Designing a minibinder against Rickettsia bellii FabZ

The target is FabZ, the 3-hydroxyacyl-[acyl-carrier-protein] dehydratase of Rickettsia bellii. All structures and binding effects described here are computed predictions, not measurements.

Target sequence: MTIDITEIMDLIPHRYPFLLVDKVVEIDPNKSITGIKNVTVNEPQFTGHFPARPVMPGVLMVEAMTQLAAILVAKSLGSTKNKEVFLMAIENSKFRKVVQPGDTMHIHATIDQQRANVWKFSSTVKVDGEMAAESKFTAMIKDKS

Starting binder: GKARITFEIDYDPDDPEEAEDAELMVESNLEFIGTLLKHAFGIELEDATLRITRERLPNGHIRIRFVIEN

The predicted pose of the binder on its target:
């Protein structure tokens, strides 16, 4: 039921410094996935931001949500080696509290709808049980040409 | 199909901590919008438009909305 970082690296193409999912802790193929991202002070987004208060950018939290959704797609389809995942829209994203080094992001994503090659997701980030961010996004899965 | 990205930050302008947090969130998001566009959408920032609006909601809170389109 868990997926470690080495398997994650086999499932999606993202790499340092923009691989933003450390571990999958629960997955229900074709339905939902839960993963974590530990936020640490030595990550590149904190260089110079902000001297008195490092802040995890909300848009990078959404990036983490989309990477987790891509893992769910890969496990739901069984293989994506000849496919590409394109985001088409990110809608209704809300950033509700600051996330900072020392926090662990608990990321949850669900498939709201799948029709042909278009997949719609809802996703949340919680820290210490509190909602930090939420988003809905649409991806298209295409065959590589 | 045009790519469209929207996100919002709502805050109570009479709460100094919420106002400070909202400002920090706006600044950090502006710095990393290009990263999101490139890695999630495959779009360069120079090929997109960004619009930021501010609206007072009926409950008195402020909504900062970002709209990015390609």
């Amino acid at each position: 039921m868990t997926i470690d970082i080495t398997e994650i690296m086999d499932l999606i193409p993202h790499r340092y410094p923009f691989l933003l999912v450390d571990k999958v802790v629960e997955i229900d193929p074709n339905k939902s996935i839960t993963g974590i991202k530990n936020v640490t002070v030595n990550e590149p987004q904190f260089t110079g931001h902000f001297p008195a208060r490092p802040v995890m950018p909300g848009v990078l939290m959404v990036e983490a949500m989309t990477q987790l959704a891509a893992i769910l797609v890969a496990k739901s389809l069984g293989s994506t080696k000849n496919k590409e995942v394109f985001l088409m829209a990110i809608e209704n994203s809300k950033f509700r509290k600051v996330v900072q080094p020392g926090d662990t992001m608990h990321i949850h994503a669900t498939i709201d709808q799948q029709r042909a090659n278009v997949w719609k997701f809802s996703s949340t980030v919680k820290v210490d049980g509190e909602m930090a961010a939420e988003s809905k996004f649409t991806a298209m899965i295409k065959d590589k040409s | 199909g045009k790519a469209r990205i929207t996100f919002e930050i709502d805050y109570d302008p009479d709460d100094p901590e919420e106002a400070e947090d909202a400002e920090l969130m706006v600044e950090s998001n502006l710095e990393f919008i290009g990263t999101l566009l490139k890695h999630a959408f495959g779009i360069e920032l120079e090929d997109a438009t960004l619009r930021i609006t501010r609206e007072r909601l009926p409950n008195g809170h402020i909504r900062i909305r970002f709209v990015i389109e390609n």

The 70-residue binder lays its first strand alongside the target strand carrying I90, S93 and F95, pairing backbone to backbone. Its first helix covers a largely hydrophobic surface around target P57, V59 and L60, and reaches the loop bearing H49, F50 and R53. Each variant is compared with the parent, the best design so far. Swaps always refer to binder residues.

1. S28L, I33W and L36T alter the helix, where S28 touches target F50 and P57, I33 grazes V59, and L36 packs against V59, E63 and I90. The variant comes out far behind in the prediction. L28 adds target H49 and V55, but W33 gains nothing and T36 only skims the surface. Lost packing at 36 may contribute, though the swaps are not separated.

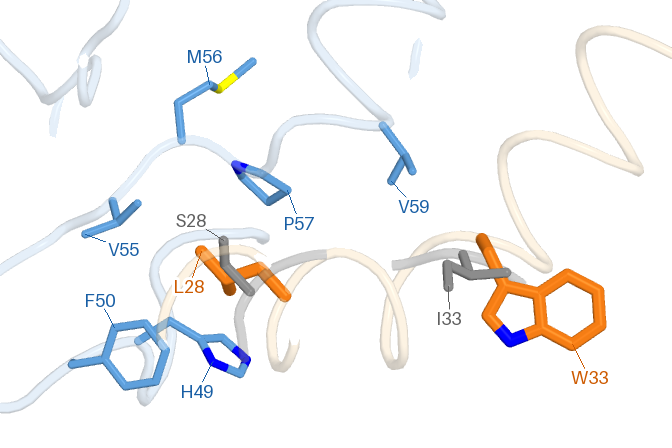
S28L and I33W near target H49, F50, P57 and V59, with old side chains gray, new ones orange and target residues blue. These views use one predicted model apiece and draw its polar contacts as dashes; some don't hold up in repeat predictions, and the text doesn't count them.

2. M25I and A40G replace a helix methionine lying against target F95, K97 and V98, and an alanine just reaching E63 and L87. Predicted affinity is much lower. I25 loses target K97, and binder F32 and L36 also shed contacts. Isoleucine's shorter reach and glycine's tendency to loosen helices are both plausible causes.

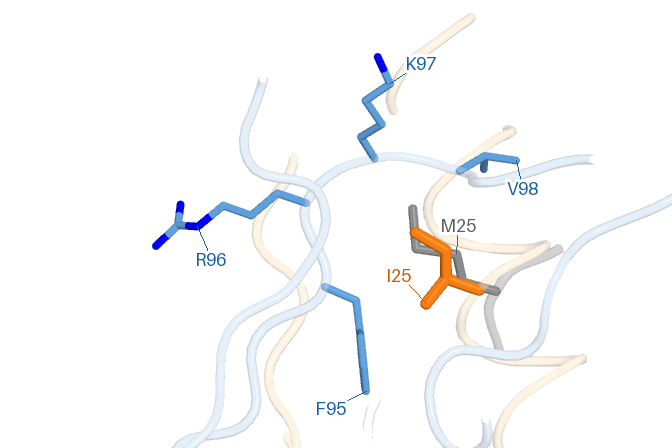
M25I beside target F95, K97 and V98.

3. N29Y changes a helix asparagine that hydrogen-bonds to the backbone of target G58 and V59 and packs against V59 and F95. This single swap is predicted to be severely damaging. Y29 retains only packing with target V59. The site probably needs a compact amide to satisfy those backbone groups, which a bulky ring cannot do.

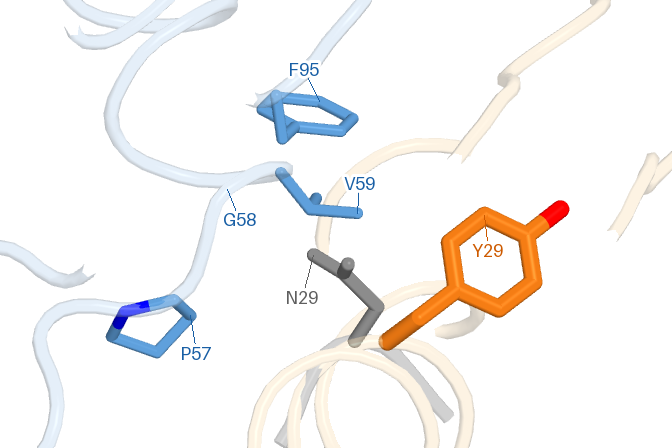
N29Y among target P57, G58, V59 and F95.

4. F32W, L36R and R63E come together. In the helix, F32 covers target Q45, P57 and L60, and L36 meets V59, E63 and I90; on the third strand, R63 sits near the like-charged target K94. Predicted affinity is lower. W32 adds target F18 and P44, and R36 forms a salt bridge with target E63 and hydrogen bonds to V59 and T66, but leaves I90. Binder E63 finds no lasting partner. Partly burying arginine's charge may cost more than these contacts repay.

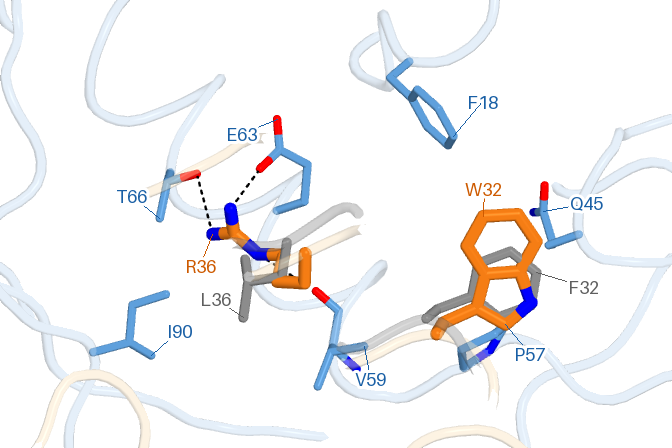
F32W and L36R with target F18, P57, V59, E63 and T66.

5. L24D, N29L and E31Y replace helix residues that respectively pack against target F50, R53 and V55, bond to the G58–V59 backbone, and hydrogen-bond to H49. The prediction puts this variant far behind. No reliable pose emerges, so new contacts cannot be read. Leucine lacks the amide of N29 and aspartate suits hydrophobic packing poorly, so either could be responsible.

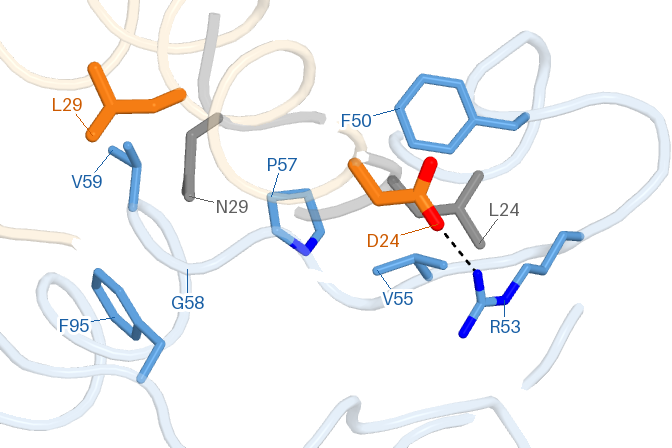
N29L and L24D with target F50, R53, G58 and V59.

6. F41D replaces the ring near the helix end that rests on target L87, M88, A89 and I90. Predicted affinity falls sharply. D41 makes a backbone hydrogen bond with target L87, but the packing disappears. A small, charged side chain likely leaves this nonpolar patch uncovered.

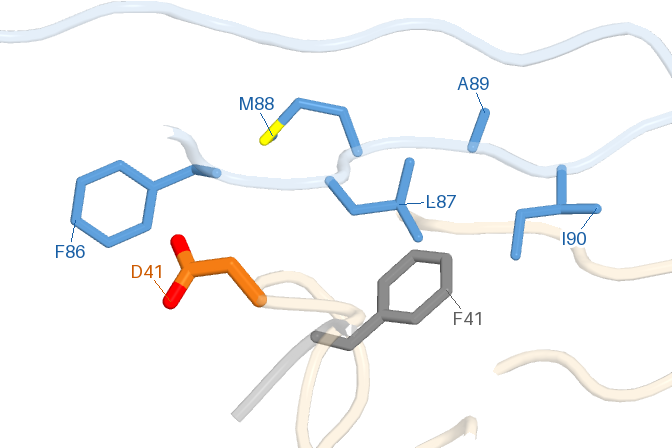
F41D beside target L87, M88, A89 and I90.

7. I5Q, E20A and F32M alter a strand residue touching target I90, a helix residue brushing R53, and the ring over Q45, P57 and L60. The combination is predicted to be damaging. Q5 still meets target I90, A20 has no steady partner, and M32 trades Q45 for H49. Flexible methionine may fill the site less well than phenylalanine, but its effect is not isolated.

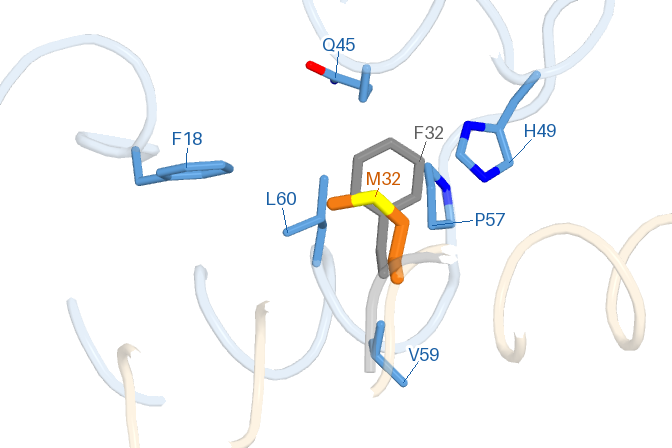
F32M near target Q45, H49, P57 and L60.

8. E31R reverses the charge of the helix residue that hydrogen-bonds to and packs against target H49. The swap is predicted to be advantageous, and this variant becomes the parent. R31 bonds to the backbone of target G48 and lies against H49 and F50, while binder S28 gains a hydrogen bond to H49. Arginine's length and ability to donate to a backbone carbonyl probably suit this loop.

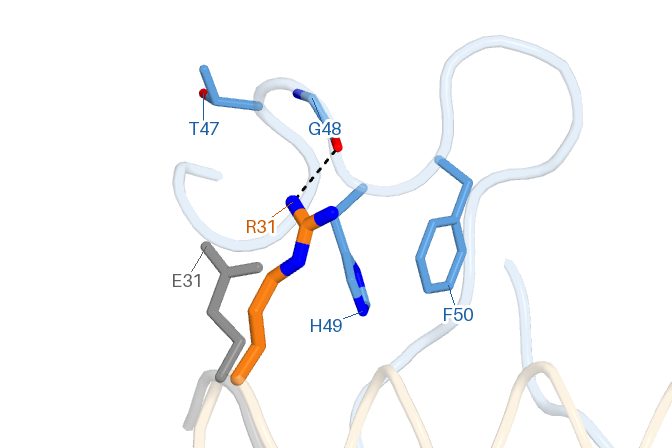
E31R beside target G48, H49 and F50.

9. E20V, S28E and N29G change the helix where E20 grazes target R53, S28 now bonds to H49, and N29 holds the G58–V59 backbone. Predicted affinity is far lower, and the binder has no dependable placement. Removing the N29 amide is a likely cause, although crowding by E28 could add to it.

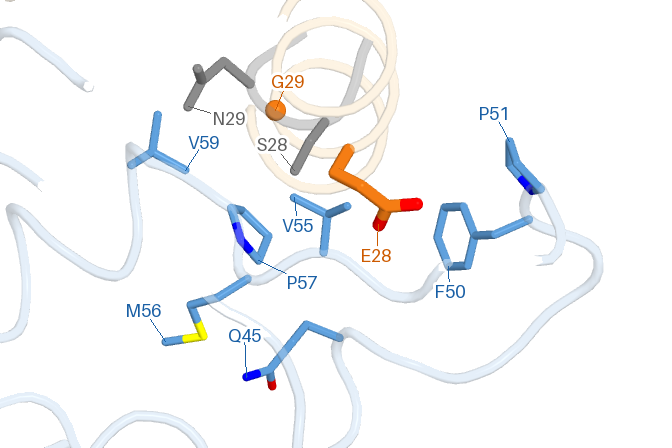
S28E and N29G with target F50, P57 and V59.

10. I5W and D21I replace a strand contact with target I90 and a helix aspartate that salt-bridges R53 and touches V98. This variant comes out behind in the prediction. The pose shifts: W5 stays on target I90, I21 lies along F95 through V98, and binder R4 and T6 lose backbone bonds. Tryptophan's bulk may disturb the strand pairing, though I21 could also drive the movement.

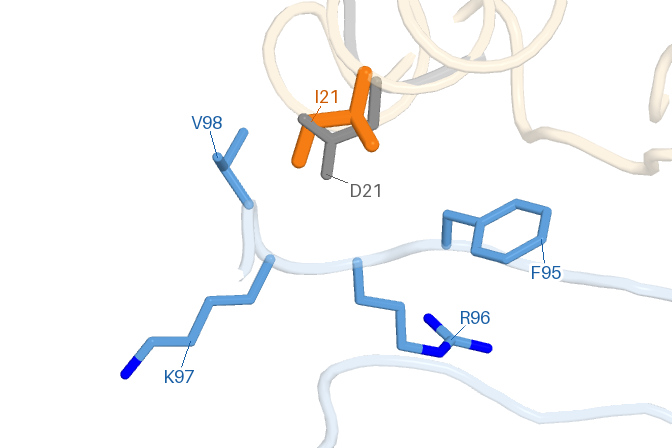
D21I near target F95, R96, K97 and V98, with the old binder laid onto the new pose.

11. F7A, H39Q and I68V change a strand residue against target V59, S93 and F95, a helix residue against F18, and a third-strand residue without steady target contact. Predicted affinity is higher, and all three pass into the new parent. A7 keeps target S93 and F95, Q39 keeps F18, and V68 remains off the interface. Binder T6 gains a hydrogen bond with target S93. A smaller residue at 7 may let the strands settle together, but no swap can be credited alone.

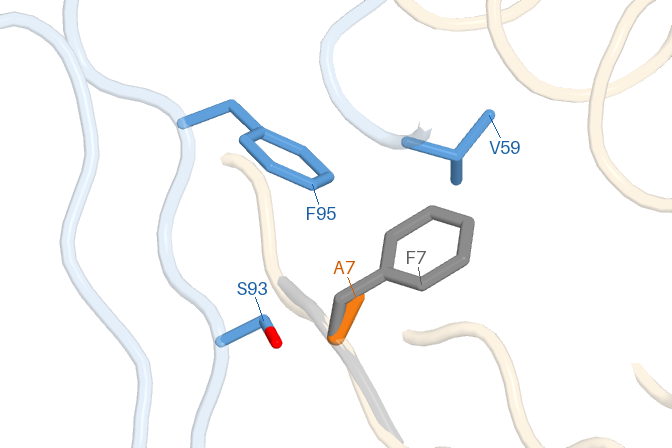
F7A beside target V59, S93 and F95.

12. R4K and S28L alter a strand residue paired through its backbone with target I90 and the serine contacting H49 and F50. The pair is predicted to be tolerated, with little change, and the parent stays. K4 preserves the pairing. L28 moves to target V55 and P57, perhaps offsetting its lost H49 bond and that of binder R31 to G48. This suggests leucine at 28 was not the main problem in variant 1.

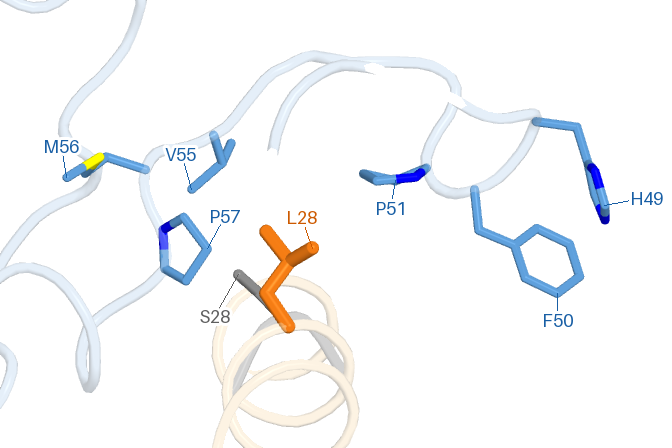
S28L among target H49, F50, V55 and P57.

13. A3P and T35V replace a strand alanine barely reaching target M88 and a helix threonine against F18 and L60. The variant comes out ahead in the prediction and becomes the parent. P3 brushes target A89, V35 keeps the threonine's partners, and binder R4 gains a bond to the M88 backbone. Valine may suit these nonpolar neighbors better, while proline may steady the start of the strand; their shares are unknown.

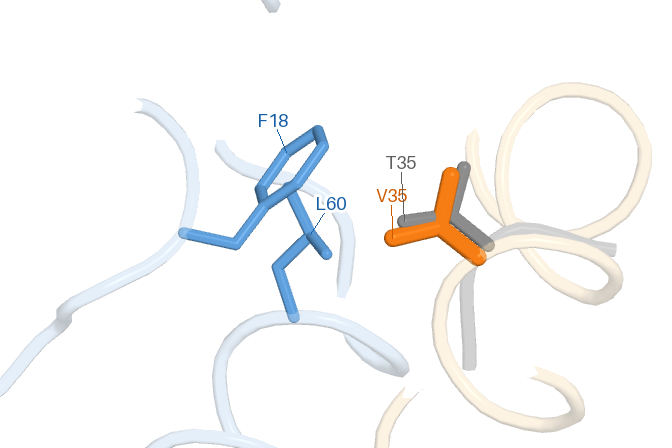
T35V against target F18 and L60.

14. E8D, M25I and N29Q affect the strand pairing with target S93 and F95, the helix packing on F95 and V98, and the bonds to G58 and V59. Together they are predicted to be highly damaging. D8 keeps the pairing, but I25 loses target F95 and Q29 loses the G58 bond. Even an amide may fit poorly at 29 when lengthened, although M25I is also a suspect, as in variant 2.

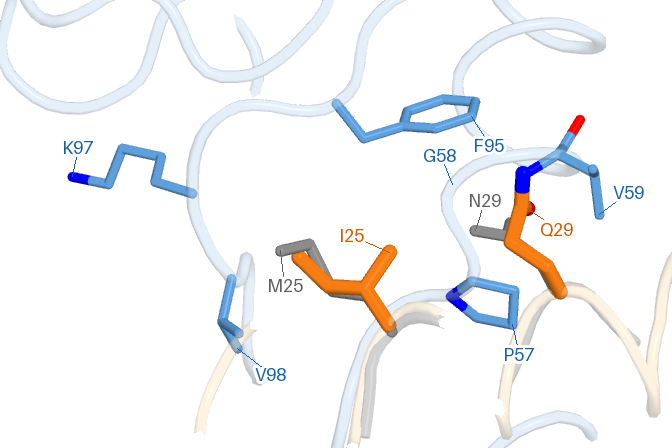
N29Q and M25I with target G58, V59, F95 and V98.

15. D21V removes the helix aspartate that pairs with target R53 and touches V98. Predicted affinity is about the same, so the parent is kept. V21 only grazes both residues. The salt bridge apparently adds little, perhaps because water competes for its charges.

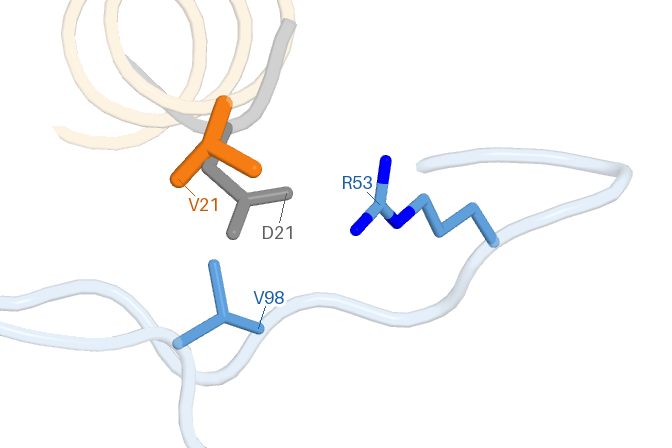
D21V near target R53 and V98.

16. E46A changes a loop residue with no lasting target contact. The prediction finds it tolerated but no better, leaving the parent in place. A46 is equally uninvolved, which probably explains the indifference.

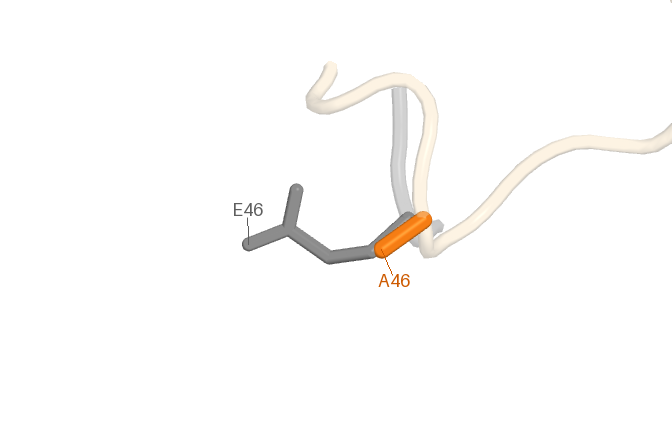
E46A, with no target residue close enough to draw.

17. A7Q and R31E replace the strand alanine against target S93 and F95 and the helix arginine bonded to G48. Predicted affinity drops steeply. Q7 keeps the same neighbors and E31 bonds to target H49, but the G48 bond goes, as do the S28 bond to H49 and a T6 bond to S93. Undoing E31R probably costs something, and glutamine may also fit poorly between the strands.

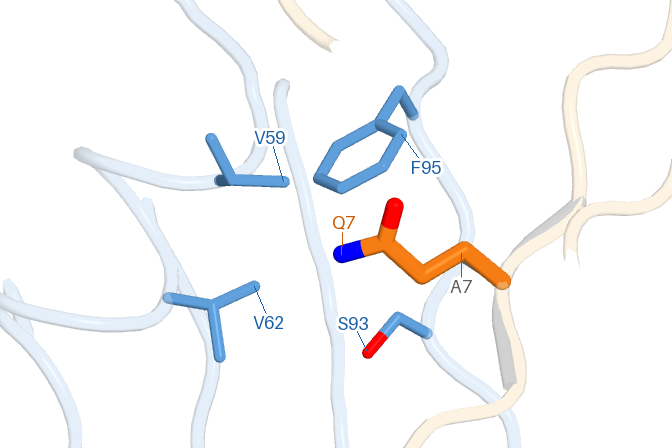
A7Q near target V59, V62, S93 and F95.

18. E8T changes a strand residue whose backbone pairs with target S93 and F95. It comes out level in the prediction and is not carried forward. T8 preserves the pairing, suggesting that the backbone matters more here than the side chain.

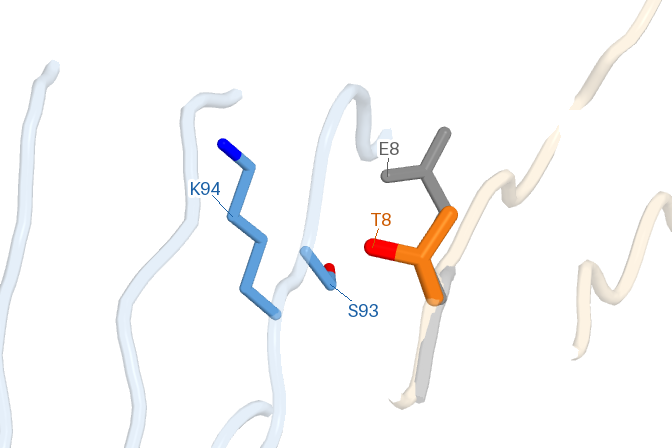
E8T beside target S93 and K94.

19. A7H and N29Y put rings in place of the alanine against target S93 and F95 and the asparagine bonded to G58 and V59. This variant finishes far behind in the prediction. H7 keeps its neighbors and Y29 packs against target V59 and F95, but the bonds from 29 vanish, along with some from binder R4 and T6. N29Y could explain much of the loss, given variant 3.

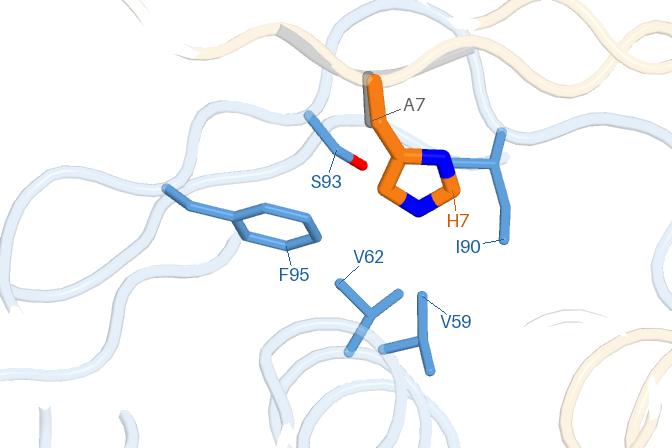
A7H near target V59, I90, S93 and F95.

The best design is variant 13, carrying A3P, F7A, E31R, T35V, H39Q and I68V. It comes out far ahead of the start in the prediction, with a confidently modelled interface.

Final binder: GKPRITAEIDYDPDDPEEAEDAELMVESNLRFIGVLLKQAFGIELEDATLRITRERLPNGHIRIRFVVEN

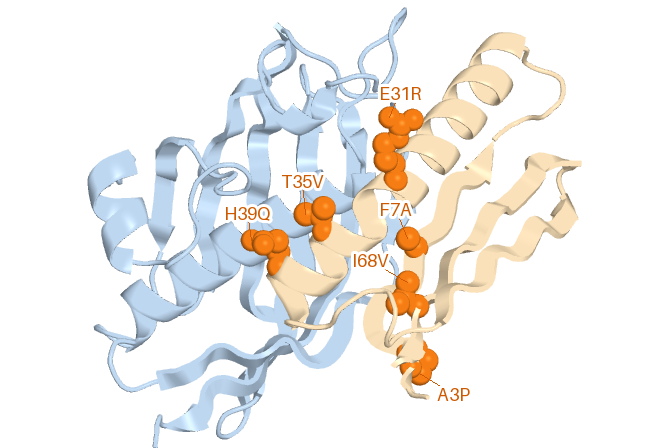
The final complex, with the target pale blue, the binder pale orange and side chains that differ from the start as orange spheres.

The predictions favor a binder whose residues 4, 6 and 8 pair with the target strand from M88 to F95, with some side-chain freedom at 4 and 8. On the helix, the clearest preferences are asparagine at 29 for the target G58–V59 backbone, arginine over glutamate at 31 for the G48–H49 loop, and phenylalanine over aspartate at 41 for L87 through I90.

Combined swaps give weaker support for alanine at 7, valine at 35, and keeping the hydrophobic L24, M25, F32 and L36. Positions 21, 28 and 46 accept some change. The predictions argue against replacing N29, placing charge on the nonpolar patches, or adding bulk merely to make more contacts.